Antibody mutations against a pyridoxamine 5'-phosphate oxidase domain protein

A glutamate on a short loop between helices marks this site on the target, a pyridoxamine 5'-phosphate oxidase N-terminal domain-containing protein from Actinomycetes. Every binding outcome here is computed from predicted structures, and nothing is measured.

Target sequence: MPCGYLDHTTDDQGAPMAEPKLSDRSAERIGWLTTVTPKGRPAPRPVWFVLDGADIVVFSKPDTAKLRHIEANPEVSFHLNGNESGGAILVVNGKAHVEEGKASEAPGYLDKYGPAYAAIGFETPDAFDAEYSVRIRLVPDRTWGW

Starting antibody Fv: VH: QVQLQESGPGLVKPSETLSLTCTVSGFSISMIFLHWVRQAPGKGLEWLGVISDIGKTSYNTPFTSRLTISVDTSKNQFSLKLSSVTAADTAVYYCARSDEFVFDHWGQGTLVTVSS VL: EIVLTQSPDFQSVTPKEKVTITCRASQSVLDVLHWYQQKPDQSPKLLIKHGTTLVSGIPSRFSGSGSGTDFTLTINSLEAEDAATYYCQQQFSSPRTFGQGTKLEIK

A model of the two together, with the target as the first chain:
């Protein structure tokens, strides 16, 4: 497929080429959060995430680059892994902001990621909450994919 | 099938070191927390501490100076050493696995008596 | 540390009666609170995990309710084999703590 046909930002009517739903893929473990640096450059990184309605919720350690980027420029992009053929594409653009909340109190977060806490050295939900203490909420503006 | 089994001496003299081993089977120690819990005769359950598969430990506050928990992944074993024991350390000692933040499997327990 | 306070400490009960045991946490443990049954000379046995989830193989007369700070274990029709000591336990925060226990005896 030509590169231009894999880019589903919009047609002139704003319609995506497929009807992807982030809610159908909420069990996937890793998403990619792209922030904008002070020089206007994209900065992607893998993140853990859960959904709260249409919103995407991510928890971070304090004092990270992604948090400084979001405070300066709330425009973000979030995408899931595609398949080897360039399919299973889902991209969400929107605005991110920091808010109050603990990972253990976010519906579904402890159930989804708690089994992995041992591998990264966290023995209790409270220990993870204390270290990943910053809640980031992405409010979608536009979702597309194929 | 998951099993945990405590072993060690049932009698320890005061001021000596209590030493127990828990042998595990039916699961990988990798990415699992392993705990020691004890129960004095006629008393409630008391959490002693935990060890991760990489050897990181956390101990209950009263035991921080006397307790050592260690793991030997090549033998599927983890151990407890409690130094300077007194009669107050007489108890049934349990090893336990936690999964999803609950003790889902316990050893059968071993009574250790501290007496001259 | 989070203190768990059970009530009652002891209860003598008639078979077929409903029994309610409470556990109050000194601060929220969300749903990371569990109930164990212990019979004399035996290891604790997990009954209810995460406040309300009945463990496979446990009789349906056992149920758990609550979240946050106030939790309840209910035995809806006591059987003679249910004579035991019951403990609540939290793993939300370190150190892990147990309630002081509730001993049930048959009248």

Antibody residues carry H: or L: for the heavy or light chain and are numbered sequentially along each; target residues have no prefix. At the start, the glutamate, Glu123, meets H:Phe33, H:Ser58, H:Phe101 and L:Arg96. Each variant is built on and compared with the reference, the best design so far.

What does H:F33N + H:K56T do in CDR-H1 and CDR-H2?

Result: The variant is far less likely to bind, by the model, and cannot be placed reliably. In the reference, H:Phe33 rests against Ala118, Phe122 and Glu123, while H:Lys56 only grazes Gly121. Losing the aromatic ring is the likelier cause, though neither mutation is isolated.

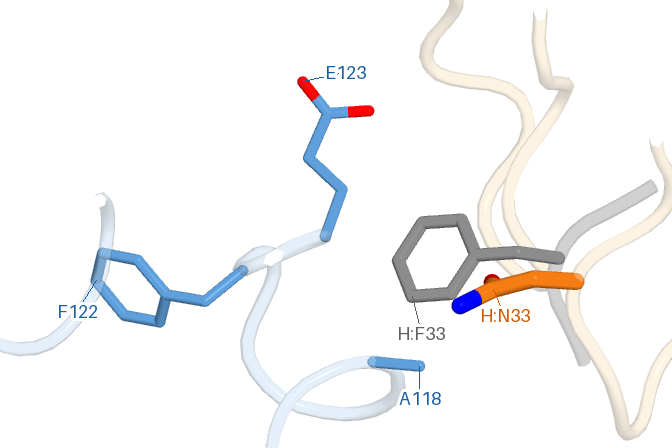
H:F33N beside Ala118, Phe122 and Glu123, with the old side chain gray, the new one orange and target residues blue. Only one of the repeated predictions is pictured each time, with dashes for its possible hydrogen bonds; the text counts only contacts that most of the models share.

How does H:M31G + L:F92H fare in CDR-H1 and CDR-L3?

Result: The modelled interaction gets weaker. Glycine gives up the methionine's packing on Ala119. The smaller, more polar histidine keeps the backbone hydrogen bond with Asp126 but loses Pro125, and neighboring L:Ser93 lets go of Asp126. Reduced nonpolar contact in either loop could be responsible.

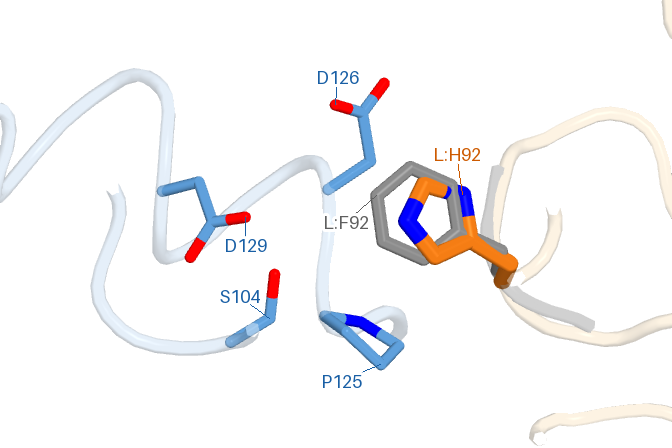
L:F92H with Ser104, Pro125, Asp126 and Asp129.

What if CDR-L3 takes two arginines, L:F92R + L:S94R?

Result: The calculation disfavors the pair. L:Arg92 forms salt bridges with Glu105 and Asp129, and L:Arg94 turns a faint contact with Glu123 into another. However, the phenylalanine's packing on Pro125 and Asp126 disappears and L:Arg92 lies near positively charged Lys102, costs that may outweigh the new pairings.

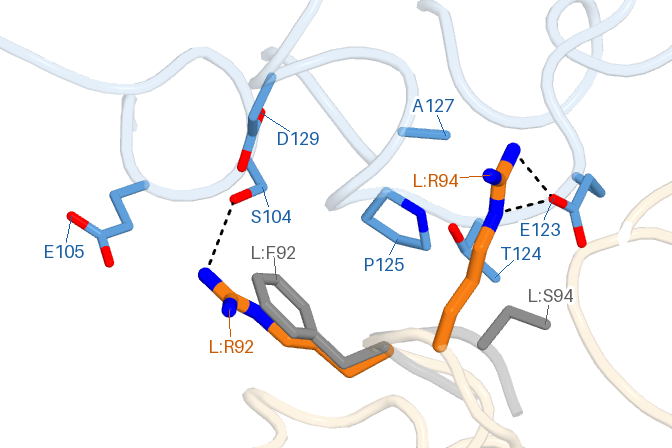
L:F92R + L:S94R among Glu105, Glu123, Pro125 and Asp129.

What follows from H:I32D + H:V50E + L:R96N?

Result: The set is predicted to diminish binding greatly, and no dependable complex emerges. Acids replace nonpolar residues that skim Ala118 and Glu123, while the arginine paired with Glu123 is removed. The shift toward negative charge plausibly repels this acidic site.

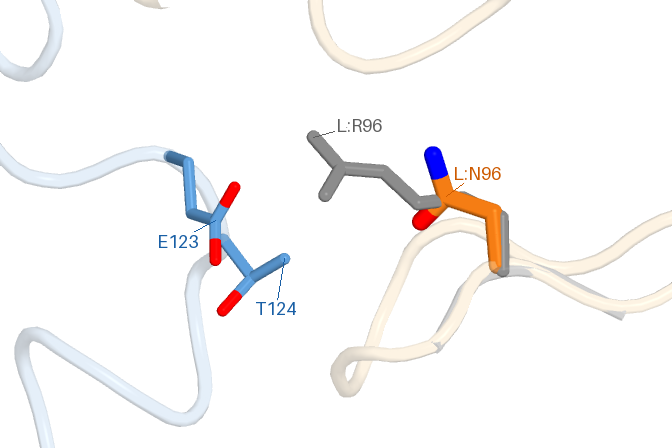
L:R96N near Glu123 and Thr124, with the variant overlaid on the reference pose.

How does H:F33R + H:F101I + L:L30H compare?

Result: The modelled interaction gets much weaker. H:Phe101 in CDR-H3 spans Leu110, Gly114, Tyr117, Glu123, Thr124 and Pro125, whereas isoleucine reaches only Pro125. H:Arg33 merely brushes the patch its predecessor covers. A new hydrogen bond from L:His30 to the Ser104 backbone apparently cannot make up for two missing rings.

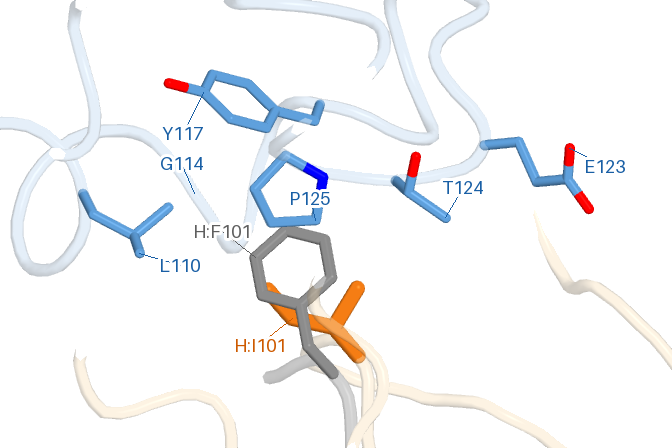
H:F101I with Tyr117, Glu123, Thr124 and Pro125.

What about H:F101L + L:S93V + L:R96K?

Result: This variant is strongly disfavored by the calculation, and its placement is too uncertain to read new contacts. Leucine lacks the broad face of H:Phe101, valine lacks the hydroxyl of L:Ser93, which bonds to Asp126, and lysine keeps the charge facing Glu123 without arginine's geometry. Any of these may contribute.

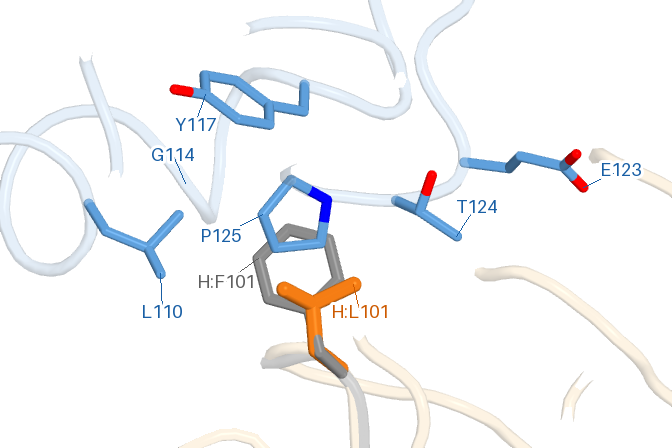
H:F101L near Tyr117, Glu123 and Pro125, with the variant superimposed on the reference pose.

Does H:D53N + H:I54N + L:P95L change the prediction?

Result: The variant is about as likely to bind, by the model, and the reference stays. None of the original residues holds a lasting target contact. H:Asn53 gains a hydrogen bond to the Ala118 backbone and L:Ser94 one to Asp126, perhaps offset by packing lost at Ala119 and Asp126.

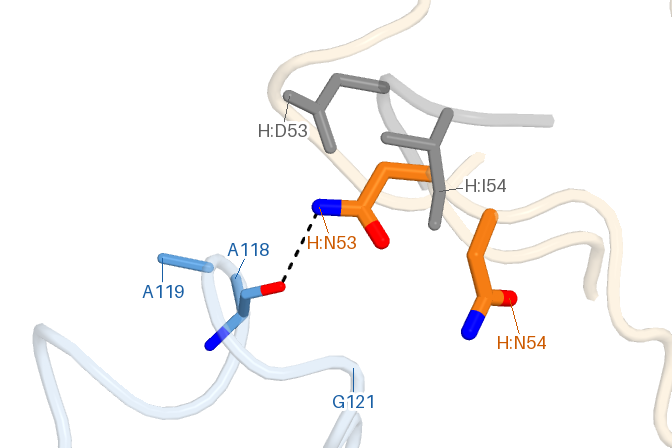
H:D53N + H:I54N beside Ala118, Ala119 and Gly121.

What happens with L:F92M + L:R96N in CDR-L3?

Result: Predicted binding is essentially unchanged, and the pair is not kept. Methionine, long and nonpolar, preserves the Pro125 packing and the backbone bond with Asp126. Asparagine abandons Glu123, whose backbone now bonds to L:Gln91. The L:Arg96 salt bridge therefore seems dispensable in this setting.

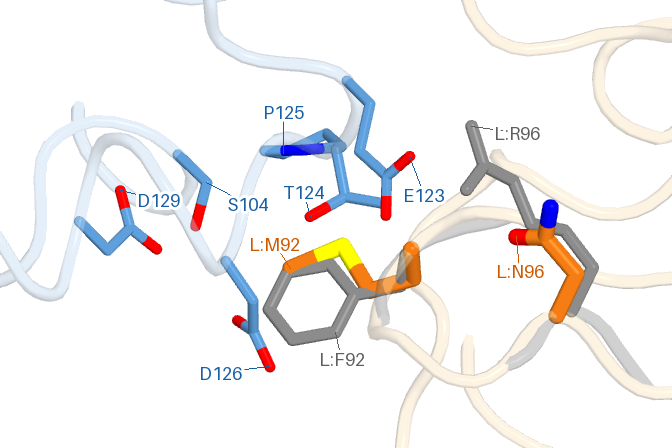
L:F92M + L:R96N with Glu123, Pro125 and Asp126.

What does L:L30I do alone in CDR-L1?

Result: It is predicted to boost binding and becomes the reference. Both isomers lie against Ser104, and elsewhere H:Phe101 loses packing on Leu110 and L:Arg96 on Glu123. Isoleucine branches closer to the backbone, but the contacts do not explain the gain.

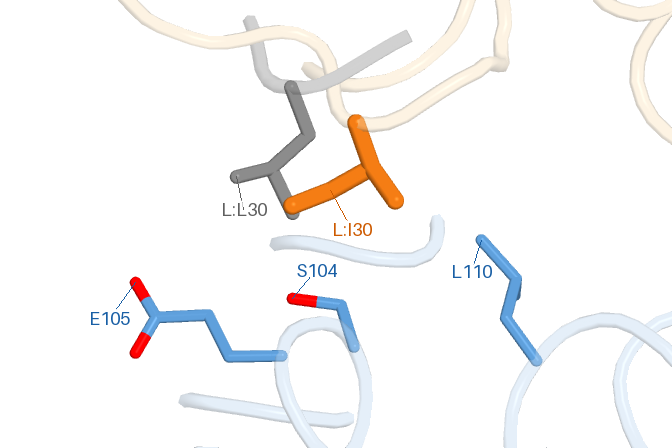
L:L30I near Ser104, Glu105 and Leu110.

How does H:K56T + L:D31R + L:S94Q fare on this new reference?

Result: The variant is less likely to bind, by the model. L:Arg31 replaces a like-charge approach to Asp111 with a salt bridge, and L:Gln94 hydrogen-bonds to Glu123, which serine hardly reaches. H:Thr56 loses only a glancing contact with Gly121. These attractive-looking changes leave the decline unexplained.

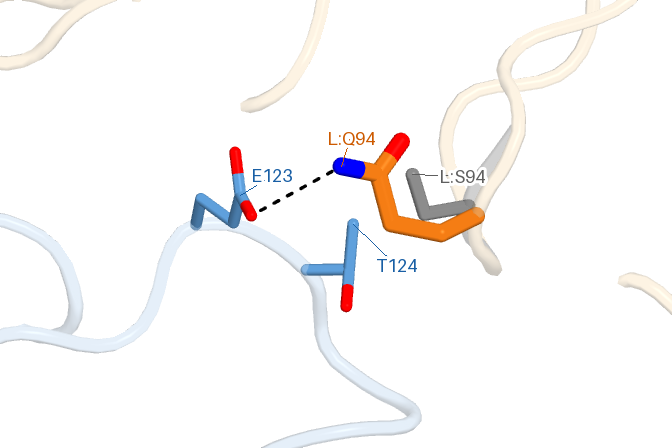
L:S94Q beside Glu123 and Thr124.

What is the effect of L:F92V by itself?

Result: The modelled interaction gets far weaker. Valine retains Pro125 and the backbone bond with Asp126, but no longer packs against Ser104 or Asp126, and L:Ser93 loses its hydrogen bond. The position appears to need reach as well as nonpolar character, consistent with the earlier tolerance of methionine.

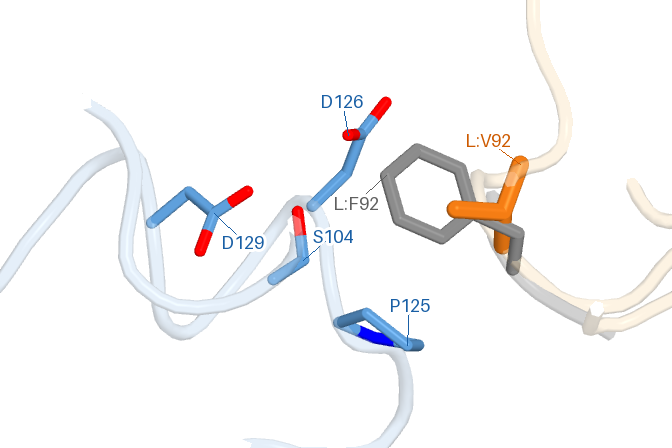
L:F92V with Ser104, Pro125 and Asp126.

Where does H:S58N + L:F92H lead?

Result: It is disfavored by the calculation. H:Asn58 keeps the serine's hydrogen bond to Glu123 and adds packing. L:His92 still covers Pro125 and Asp126 but trades packing on Ser104 for a hydrogen bond, while the bond from L:Ser93 to Asp126 drops out. A polar ring may suit this spot less well.

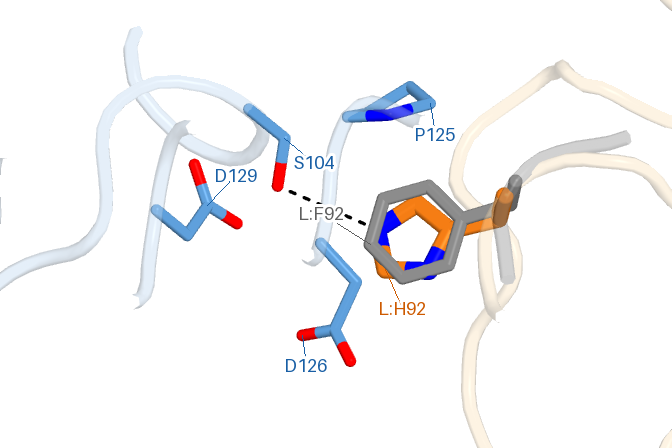
L:F92H beside Ser104, Pro125 and Asp126.

What comes of H:F33N + L:S94T + L:R96H?

Result: The combination is predicted to diminish binding. H:Asn33 scarcely reaches Ala118 and Glu123, L:His96 loses the arginine's bonds to Glu123, and L:Thr94 remains marginal. Hydrogen bonds from H:Ser58 and L:Ser93 also vanish. Releasing Glu123 from several sides at once is a plausible cause.

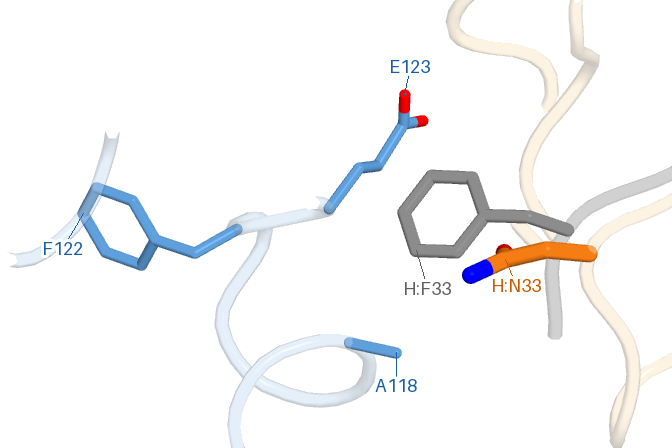
H:F33N with Ala118, Phe122 and Glu123.

How does CDR-H1 respond to H:S30I + H:M31N?

Result: The calculation favors the pair, and both mutations join the reference. H:Asn31 sits against Ala118 as well as the methionine's partner, Ala119, although H:Ser58 loses its bond to Glu123. Neither residue at H:30 engages the target consistently. A compact fit over the alanines may help, but an indirect effect of isoleucine remains possible.

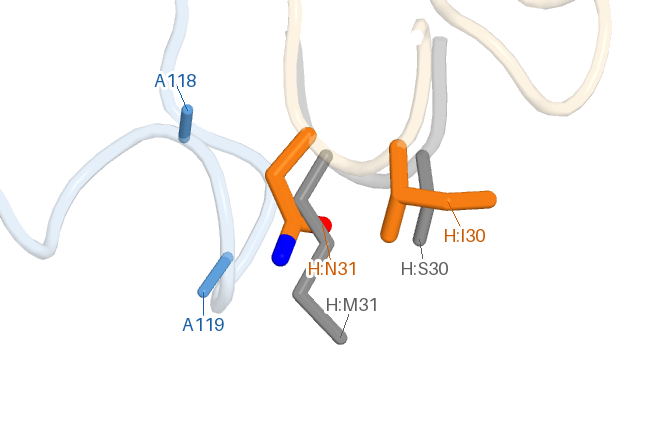
H:S30I + H:M31N near Ala118 and Ala119.

What does an added methyl group, L:S94T, do?

Result: The modelled interaction stays about level, so serine remains. Threonine lightly touches Glu123 in addition to Thr124. H:Ser58 regains its bond to Glu123 as L:Ser93 loses its bond to Asp126, possibly an even trade.

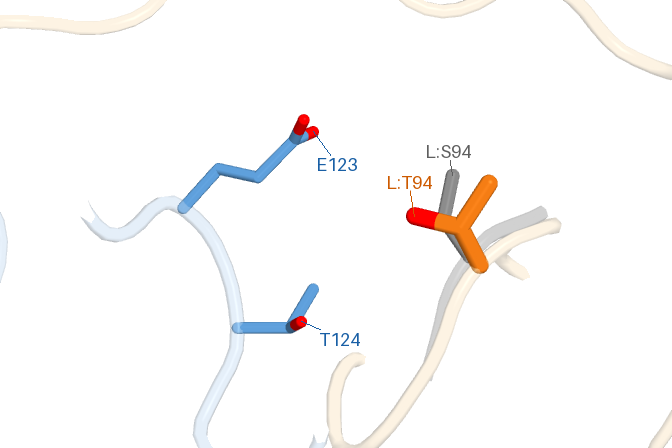
L:S94T beside Glu123 and Thr124.

What happens with H:N31L + L:I30T + L:F92R?

Result: The variant is much less likely to bind, by the model. H:Leu31 loses Ala118, L:Thr30 only skims Ser104, and H:Glu100 comes off Pro115. L:Arg92 pairs with Asp126 and Asp129 but again leaves Pro125 and approaches Lys102. Salt bridges seem a poor substitute for packing here.

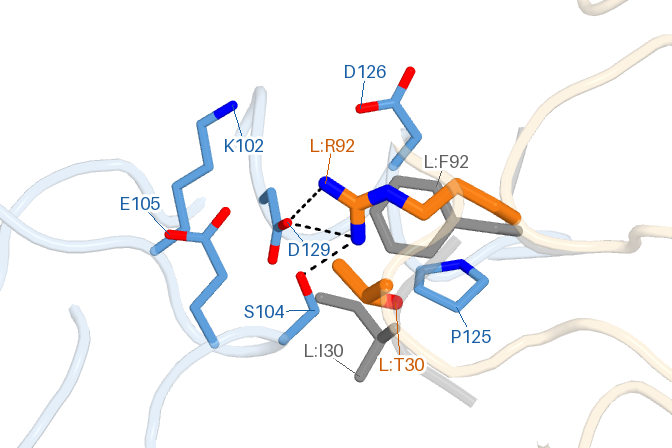
L:I30T + L:F92R among Lys102, Ser104, Pro125, Asp126 and Asp129.

How does H:S52L + H:E100Y + H:F101Y fare in CDR-H2 and CDR-H3?

Result: The modelled interaction gets stronger, and all three are kept. Where glutamate meets only Pro115, H:Tyr100 also covers Gly114 and hydrogen-bonds to the Leu110 backbone. H:Tyr101 retains most of the phenylalanine's packing and bonds to the Phe122 backbone. H:Leu52 newly grazes Ala118, while H:Val50, H:Ser58 and L:Ser94 gain contacts with Glu123. Tyrosine's combination of ring and hydroxyl probably suits this surface, though no mutation is tested separately.

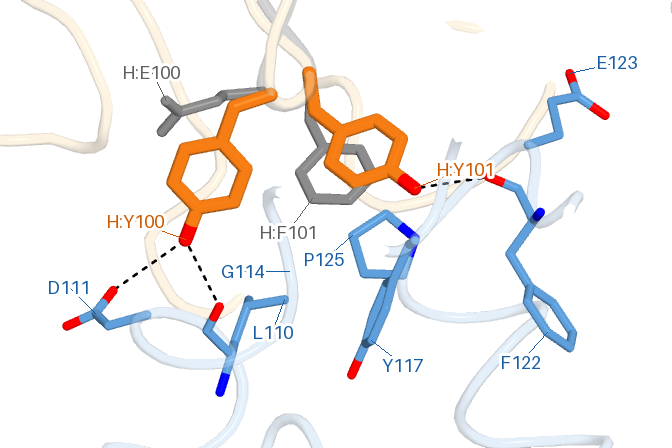
H:E100Y + H:F101Y with Leu110, Gly114, Tyr117, Phe122 and Pro125.

The best design overall carries H:S30I + H:M31N + H:S52L + H:E100Y + H:F101Y + L:L30I. Its interface is confidently predicted, and it is far more likely to bind than the start, by the model.

Final sequence: VH: QVQLQESGPGLVKPSETLSLTCTVSGFSIINIFLHWVRQAPGKGLEWLGVILDIGKTSYNTPFTSRLTISVDTSKNQFSLKLSSVTAADTAVYYCARSDYYVFDHWGQGTLVTVSS VL: EIVLTQSPDFQSVTPKEKVTITCRASQSVIDVLHWYQQKPDQSPKLLIKHGTTLVSGIPSRFSGSGSGTDFTLTINSLEAEDAATYYCQQQFSSPRTFGQGTKLEIK

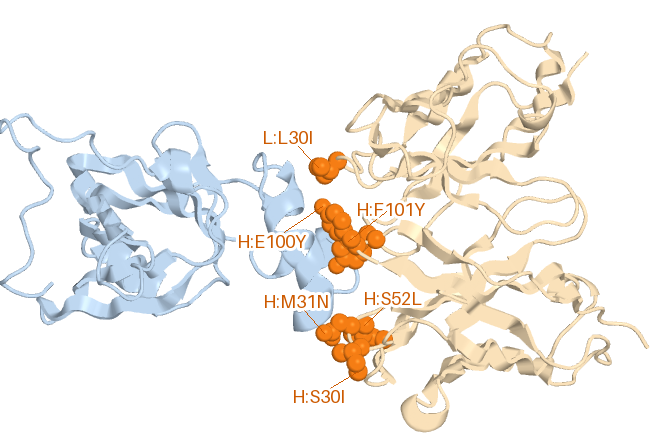
The whole final complex, with the target pale blue, the binder pale orange and side chains that differ from the start as orange spheres.

What does this target want from a binder?

The predictions favor aromatic packing around the Glu123 loop: phenylalanine at H:33 against Ala118 and Glu123, and tyrosines at H:100 and H:101 that cover Pro115, Tyr117 and Pro125 while bonding to the target backbone. At L:92 they favor a large nonpolar side chain over Pro125, with methionine tolerated in one combination. At the edges, they prefer isoleucine at L:30 and asparagine at H:31, the latter introduced with H:Ile30. Glu123 takes hydrogen bonds from H:Ser58, L:Ser94 and L:Arg96, although its salt bridge does not appear essential.

Variants that strip the ring from H:33 or H:101, or make L:92 short, polar or charged, are disfavored, as is the one that adds acids around Glu123 while removing its arginine. Adding arginines to match the acidic surface brings no predicted gain in any combination tried, even where new salt bridges form.